The target is a chaperone from Pseudomonadota, possibly a single domain of it.

Target sequence: MTQTAIKKAASAAGSQSALARHLKVTPQAVQKMCATGRVPAERVLDIERLTGVHRSELRPDLYPSIPEEAGCCDAKYARHSFAPVVN

Starting antibody Fv: VH: QVQLVQSGAEVKKPGSSVKVSCKASGGSIDSVVYSWVRQAPGQGLEYLGEVKLLLDIINYNKKFKGRVTITADKSTSTAYMELSSLRSEDTAVYYCARLRRSYYGGRSDKMYWGQGTMVTVSS VL: DVVMTQSPLSLPVTLGQPASISCRSSQSVYHEFFGLQLNWFQQRPGQSPRRLIYKASNRDSGVPDRFSGSGSGTDFTLKISRVEAEDVGVYYCMQSRQFPHTFGQGTKLEIK

This is the structural model for those sequences.
Amino acid sequence: MTQTAIKKAASAAGSQSALARHLKVTPQAVQKMCATGRVPAERVLDIERLTGVHRSELRPDLYPSIPEEAGCCDAKYARHSFAPVVN
Amino acid sequence: QVQLVQSGAEVKKPGSSVKVSCKASGGSIDSVVYSWVRQAPGQGLEYLGEVKLLLDIINYNKKFKGRVTITADKSTSTAYMELSSLRSEDTAVYYCARLRRSYYGGRSDKMYWGQGTMVTVSS
Amino acid sequence: DVVMTQSPLSLPVTLGQPASISCRSSQSVYHEFFGLQLNWFQQRPGQSPRRLIYKASNRDSGVPDRFSGSGSGTDFTLKISRVEAEDVGVYYCMQSRQFPHTFGQGTKLEIK
């Protein structure tokens, strides 16, 4: 089971404990996310906001990848303003 | 687009402190890192430290041994760098830079730089 | 700290000709999640630095395609395919793999 996205987020935050502190969860909760590769749906957008790891990497089942638009503005922030694409 | 505007030039005496501000206009505060870099006259670039804004993680270059304090105000999108116990060798232009970390599609957002703040330390 | 060594430190170039700048790091700048943490910056006379290249080979937004970066391990190169007058300035490599981030000494590019 790949846990790359949440491990990448923890690395971006500097540590699992740093990420846990800002999510207001225990360090053990983040450790469990990293071990299982499972990110609770309610935490996805906060993890993206804190770390820059995209929601479609954290939960591709909830947020399918969309081609990035040309950078006239903050494309990630603009997509945050729209509902996820449903197929 | 993002624009970074830094506070004006300062002339300081040895042993005093200086606090440089860097205000961002536009852009998201999500996953933003502010960096502080300085350049002594005719010299290269030197990294002072950074703040990862929403994470409240601050990293300092240990070369400065606690003389640097970096803070940020999320509500005004303003980063600050304070250098204490100033010495003549601290005379430099101090730059702030802003990078919003994004890993979508393997691409990074554009890195933005302030105009620089000249700090002159003399008796 | 990771030491970044640039060569040459002074680079006179004929207008319209290619230029090449080398940067060597004292240890690997590779990150398993974020790739090669090697950056190139340009500082034109009297201006703030500007990022040209991140992740060793990716151009930042608005950077002309005559600038390219390459390399792996500890050995990196910035190339300008056809030097223009506005390319005059000092070029720095910087590693962002390990804190503190560190710059090379700079390469001053001048038109002959």

The site includes helical residues T4, K7, K8, S11, A12, A13, H22, R49 and L50, along with a loop running through G52, V53 and H54. Target residues carry no prefix, while H: and L: mark the antibody's heavy and light chains, each numbered sequentially. All structures and binding effects here come from prediction, not measurement.

## Round 1: H:D30G/H:S31D

In CDR-H1, H:D30 rests against R49, and H:S31 forms a backbone-to-backbone hydrogen bond with it. What happens when H:D30G/H:S31D moves the negative charge along by one position?

Result: Predicted affinity falls sharply, and no reliable pose emerges. The acid may be poorly placed at H:31, or glycine may loosen the loop.

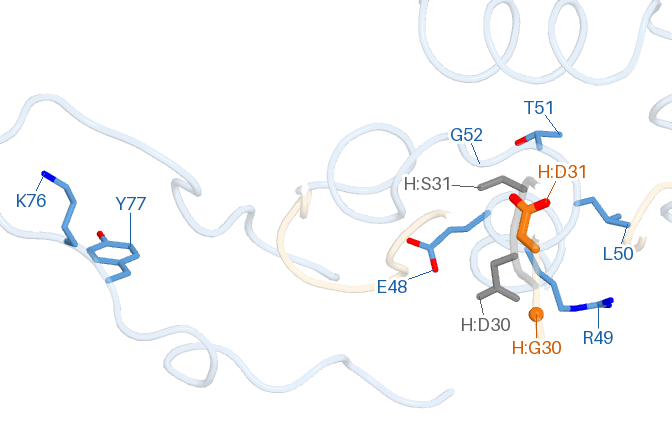
H:D30G/H:S31D near E48, R49 and L50, with old side chains gray, new ones orange and target residues blue. Throughout, dashed lines are the polar contacts of just the one model drawn; some don't hold up in repeat predictions, and the text doesn't count them.

## Round 2: L:F33K

In CDR-L1, L:F33 lies across T4, K7, K8 and S11. How does L:F33K fare?

Result: Predicted binding is weaker, and the pose is uncertain. Lysine probably sacrifices the ring's packing while bringing positive charge beside the target's lysines.

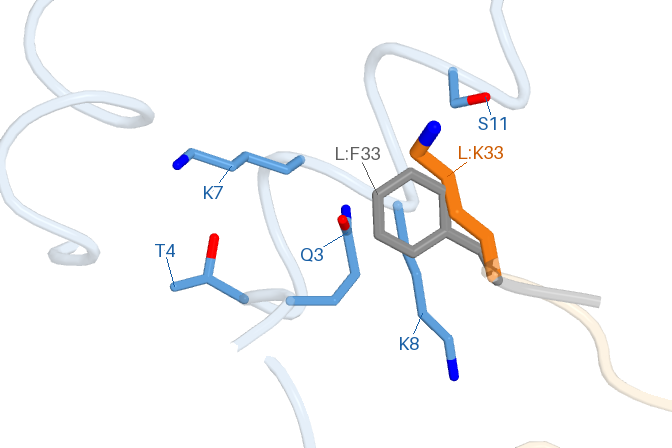
L:F33K beside T4, K7, K8 and S11.

## Round 3: H:L55I/H:D109T

H:L55 in CDR-H2 touches A13, H22 and L50, and its backbone hydrogen-bonds to H22. H:D109 in CDR-H3 has no lasting target contact. What does H:L55I/H:D109T do?

Result: It scores below the best design so far. The contacts at both positions persist unchanged and offer no explanation.

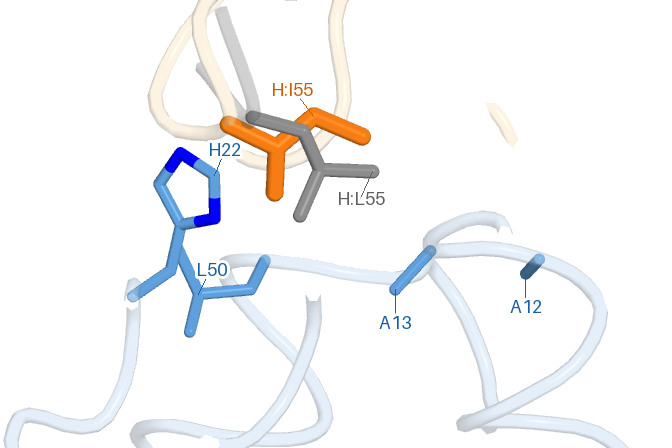
H:L55I among A13, H22 and L50.

## Round 4: H:D30M/H:S31D

H:D30M/H:S31D puts a flexible hydrophobic residue and an acid at the positions touching R49. How does the interface respond?

Result: There is a large predicted loss, with no dependable pose. H:S31D, shared with round 1, is a suspect, but both variants also remove H:D30.

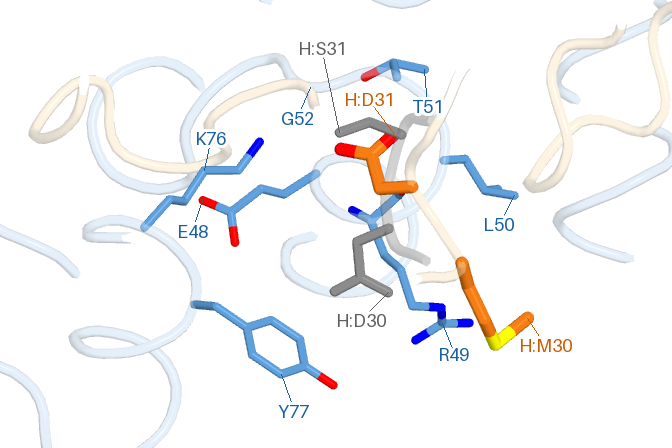
H:D30M/H:S31D near R49, overlaid on the earlier design's pose.

## Round 5: H:L54Y

H:L54 in CDR-H2 leans on R49 and hydrogen-bonds to H22 through its backbone. What does the aromatic ring of H:L54Y bring?

Result: Predicted affinity is much lower, and the antibody cannot be placed reliably. Tyrosine may be too bulky here.

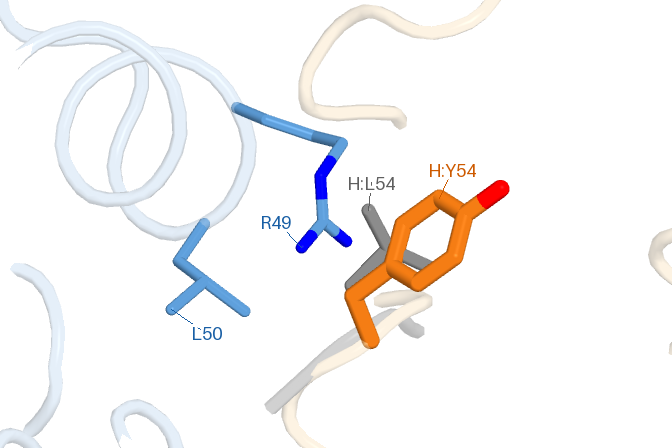
H:L54Y beside R49 and L50.

## Round 6: H:D30F/H:R101T

H:D30 touches R49, while H:R101 in CDR-H3 hydrogen-bonds to the backbone of A12. What follows from H:D30F/H:R101T?

Result: Predicted affinity falls. H:F30 still meets R49, H:T101 only grazes T51 and G52, and L:F34 loses contact with S11 as the antibody moves. That movement may be costly, though neither mutation can be singled out.

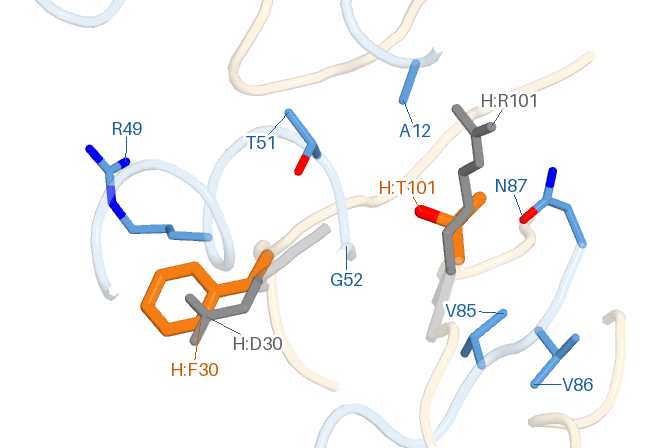
H:D30F/H:R101T with A12, R49, T51 and G52.

## Round 7: H:S28T

H:S28 in CDR-H1 makes no consistent target contact. Does adding a methyl group through H:S28T matter?

Result: Predicted binding is weaker. H:T28 also stays clear of the target, but the pose changes. H:Y103 loses its K8 contact and backbone bond with G52, and H:Y104 loses its hydrogen bond to I66, suggesting an indirect effect.

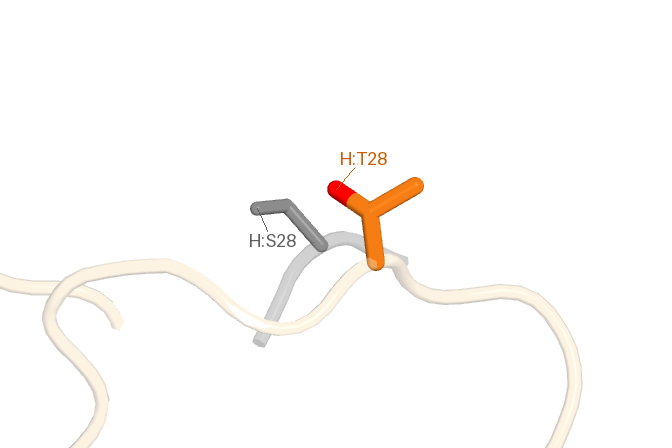
H:S28T, with the old binder overlaid on the new pose and no target residue close enough to draw.

## Round 8: H:S31G/H:S102R

H:S31 bonds to R49 through its backbone, and H:S102 in CDR-H3 brushes G52. What if H:S31G/H:S102R shrinks one serine and enlarges the other?

Result: The pair scores below the best design so far. Both contacts survive in a shifted pose, so they leave the cause unclear.

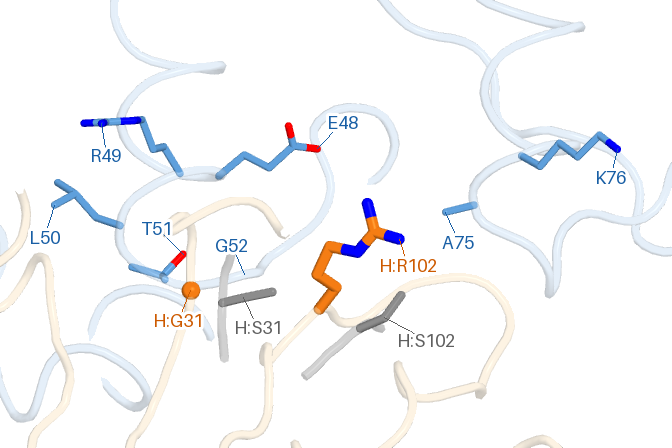
H:S31G/H:S102R around R49, T51 and G52.

## Round 9: H:K52N

H:K52 in CDR-H2 only just reaches A12. How does the shorter, neutral side chain of H:K52N fare?

Result: Predicted affinity falls steeply, leaving no trustworthy pose. So faint a contact does not explain this; the lysine might support the neighboring antibody loops.

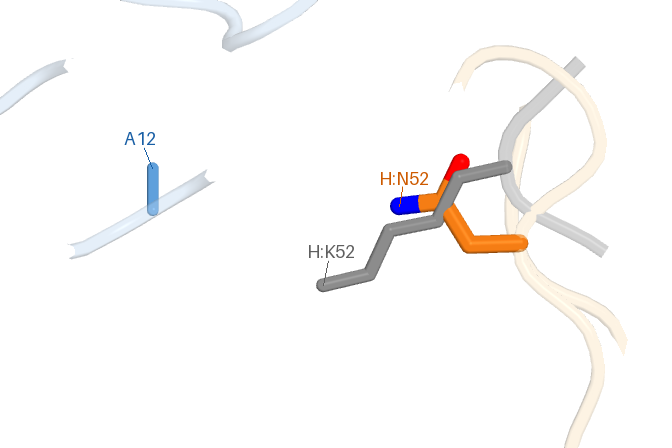
H:K52N near A12.

## Round 10: H:S31K

H:S31K places a long, positive side chain on the residue whose backbone bonds to R49. What is the effect?

Result: Predicted binding is far weaker, and the pose is unresolved. Repulsion from R49 is possible, but crowding would also fit the aspartate variants.

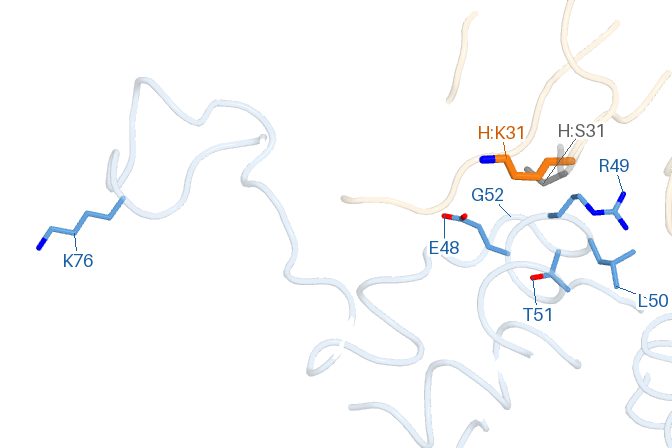
H:S31K beside E48, R49 and L50.

## Round 11: L:Y30E

L:Y30 in CDR-L1 has no stable contact with the target. Does the negative charge of L:Y30E make a difference?

Result: Predicted affinity is essentially unchanged, and the mutation is not kept. L:E30 likewise finds no partner. H:Y104 loses its hydrogen bond to I66, suggesting that this bond contributes little.

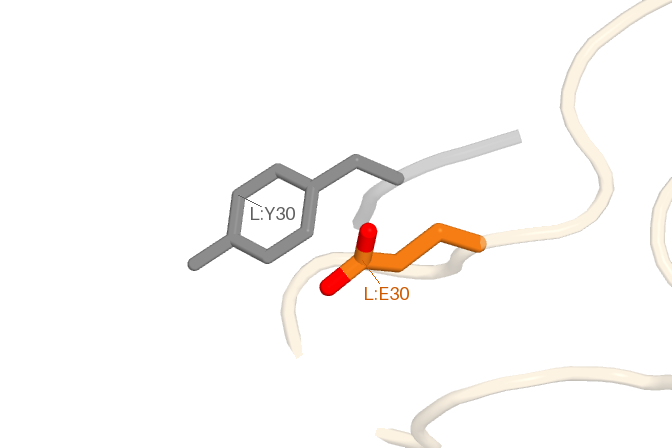
L:Y30E, with no target residue near enough to show.

## Round 12: H:S31G

The bond between H:S31 and R49 uses only backbone atoms. What happens when H:S31G alone removes the side chain?

Result: Predicted affinity is lower. The bond remains, but the antibody shifts. Serine may be small enough to fit while restraining the loop more than glycine does.

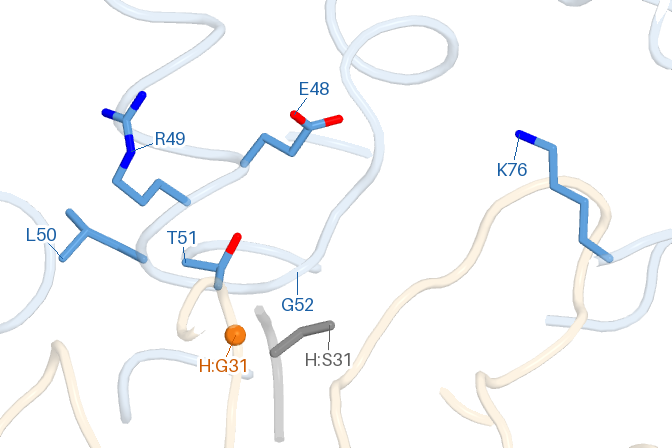
H:S31G near E48, R49 and L50.

## Round 13: H:Y104G

H:Y104 in CDR-H3 sits against H54, I66 and E68 and hydrogen-bonds to the I66 backbone. What comes of removing its ring with H:Y104G?

Result: Predicted affinity rises, making this the best design so far. H:G104 merely skims H54 and E57, but H:Y103 gains a backbone-to-backbone hydrogen bond with H54. Less bulk and more flexibility probably let the backbones pair.

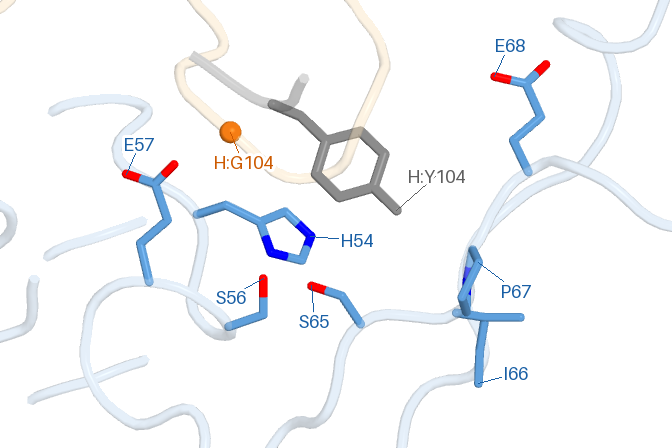
H:Y104G with H54, E57, I66 and E68.

## Round 14: H:R101Q/H:S102R

H:R101 bonds to the A12 backbone, and H:S102 lightly touches G52. With H:Y104G in place, what does H:R101Q/H:S102R do?

Result: There is a predicted gain, and both mutations carry forward. H:Q101 only grazes T51 and G52, and H:R102 brushes G52. However, H:R107 now hydrogen-bonds to the G52 backbone and rests on H54, so the pair may act by rearranging CDR-H3.

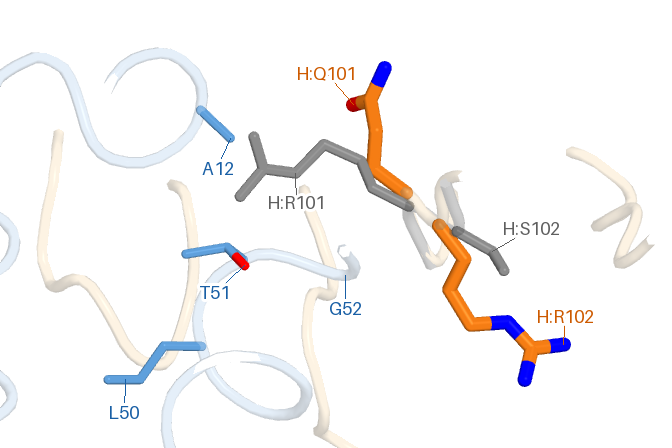
H:R101Q/H:S102R near A12, T51 and G52.

## Round 15: L:F33Y

L:F33Y adds a hydroxyl to the ring covering T4, K7, K8 and S11. Does this change anything?

Result: It scores about level with the best design so far and is not kept. Tyrosine touches the same residues, suggesting that the ring is what counts.

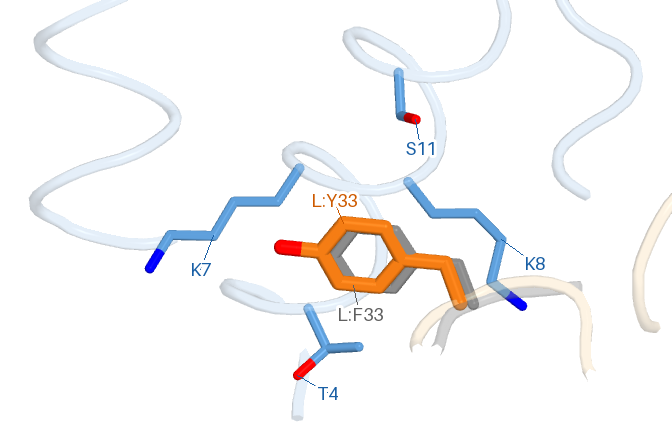
L:F33Y against T4, K7, K8 and S11.

## Round 16: H:Y103I/L:F33E

H:Y103 contacts K8, G52 and V53 and pairs with the backbone at G52 and H54. L:F33 covers T4, K7, K8 and S11. How does replacing both rings through H:Y103I/L:F33E turn out?

Result: Predicted binding is weaker. In an altered pose, H:I103 keeps the backbone bonds and touches V53 and H80, while L:E33 meets only Q3. H:Q101 gains a bond to the T51 backbone, but H:R107 loses G52 and H54. Lost aromatic packing around K8 is a plausible cause, though the mutations' shares are unknown.

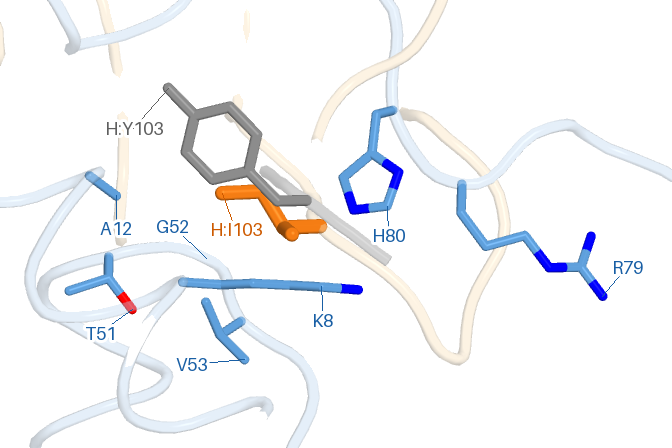
H:Y103I with K8, G52, V53 and H80.

## Round 17: H:D30H/L:F34N

H:D30 lies against R49, and L:F34 in CDR-L1 covers K8, S11 and A12. What does H:D30H/L:F34N do?

Result: Predicted affinity is far lower. H:H30 still touches R49, but L:N34 makes no lasting contact, and H:R107 lets go of G52 and H54. Losing the phenylalanine may matter most, although it is not tested alone.

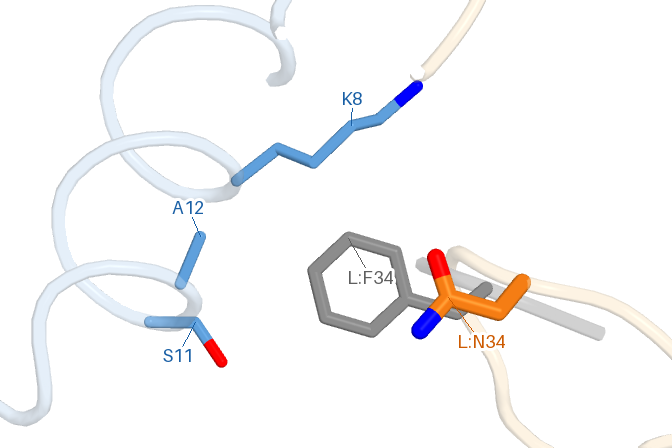
L:F34N beside K8, S11 and A12.

## The final design

The overall best comes from round 14 and carries H:R101Q/H:S102R/H:Y104G. Its predicted binding is much stronger than the starting design's, and its interface is modelled with moderate confidence.

Final sequence: VH: QVQLVQSGAEVKKPGSSVKVSCKASGGSIDSVVYSWVRQAPGQGLEYLGEVKLLLDIINYNKKFKGRVTITADKSTSTAYMELSSLRSEDTAVYYCARLRQRYGGGRSDKMYWGQGTMVTVSS VL: DVVMTQSPLSLPVTLGQPASISCRSSQSVYHEFFGLQLNWFQQRPGQSPRRLIYKASNRDSGVPDRFSGSGSGTDFTLKISRVEAEDVGVYYCMQSRQFPHTFGQGTKLEIK

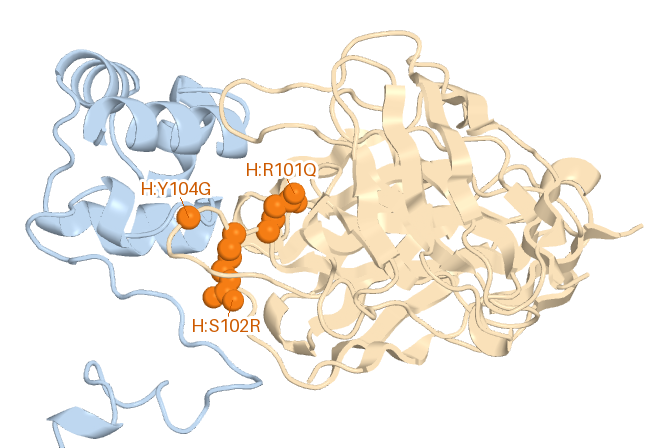
The whole final complex, with the target pale blue, the binder pale orange and side chains that differ from the start as orange spheres.

## What this target wants

The predictions favor a CDR-H3 that pairs with the target's loop backbone, with H:Y103 bonding to G52 and H54 and glycine at H:104. They also favor H:Q101 and H:R102 together, alongside an H:R107 that reaches the same loop and forms a salt bridge with E48.

Elsewhere, they favor aromatic rings at L:33 and L:34 over the helix around K8 and S11, with either phenylalanine or tyrosine at L:33. Leucines at H:54 and H:55, joined by H:I57, supply aliphatic packing across A13, H22, R49 and L50, while serine suits H:31 beside R49.

They disfavor charge at L:33, charged residues or glycine at H:31, tyrosine at H:54 and asparagine at H:52. Every variant replacing H:D30 also shows a predicted loss, though always with a second mutation. Contacts alone are an incomplete guide here: a residue that hardly meets the target can matter, and removing a well-connected side chain can raise predicted affinity.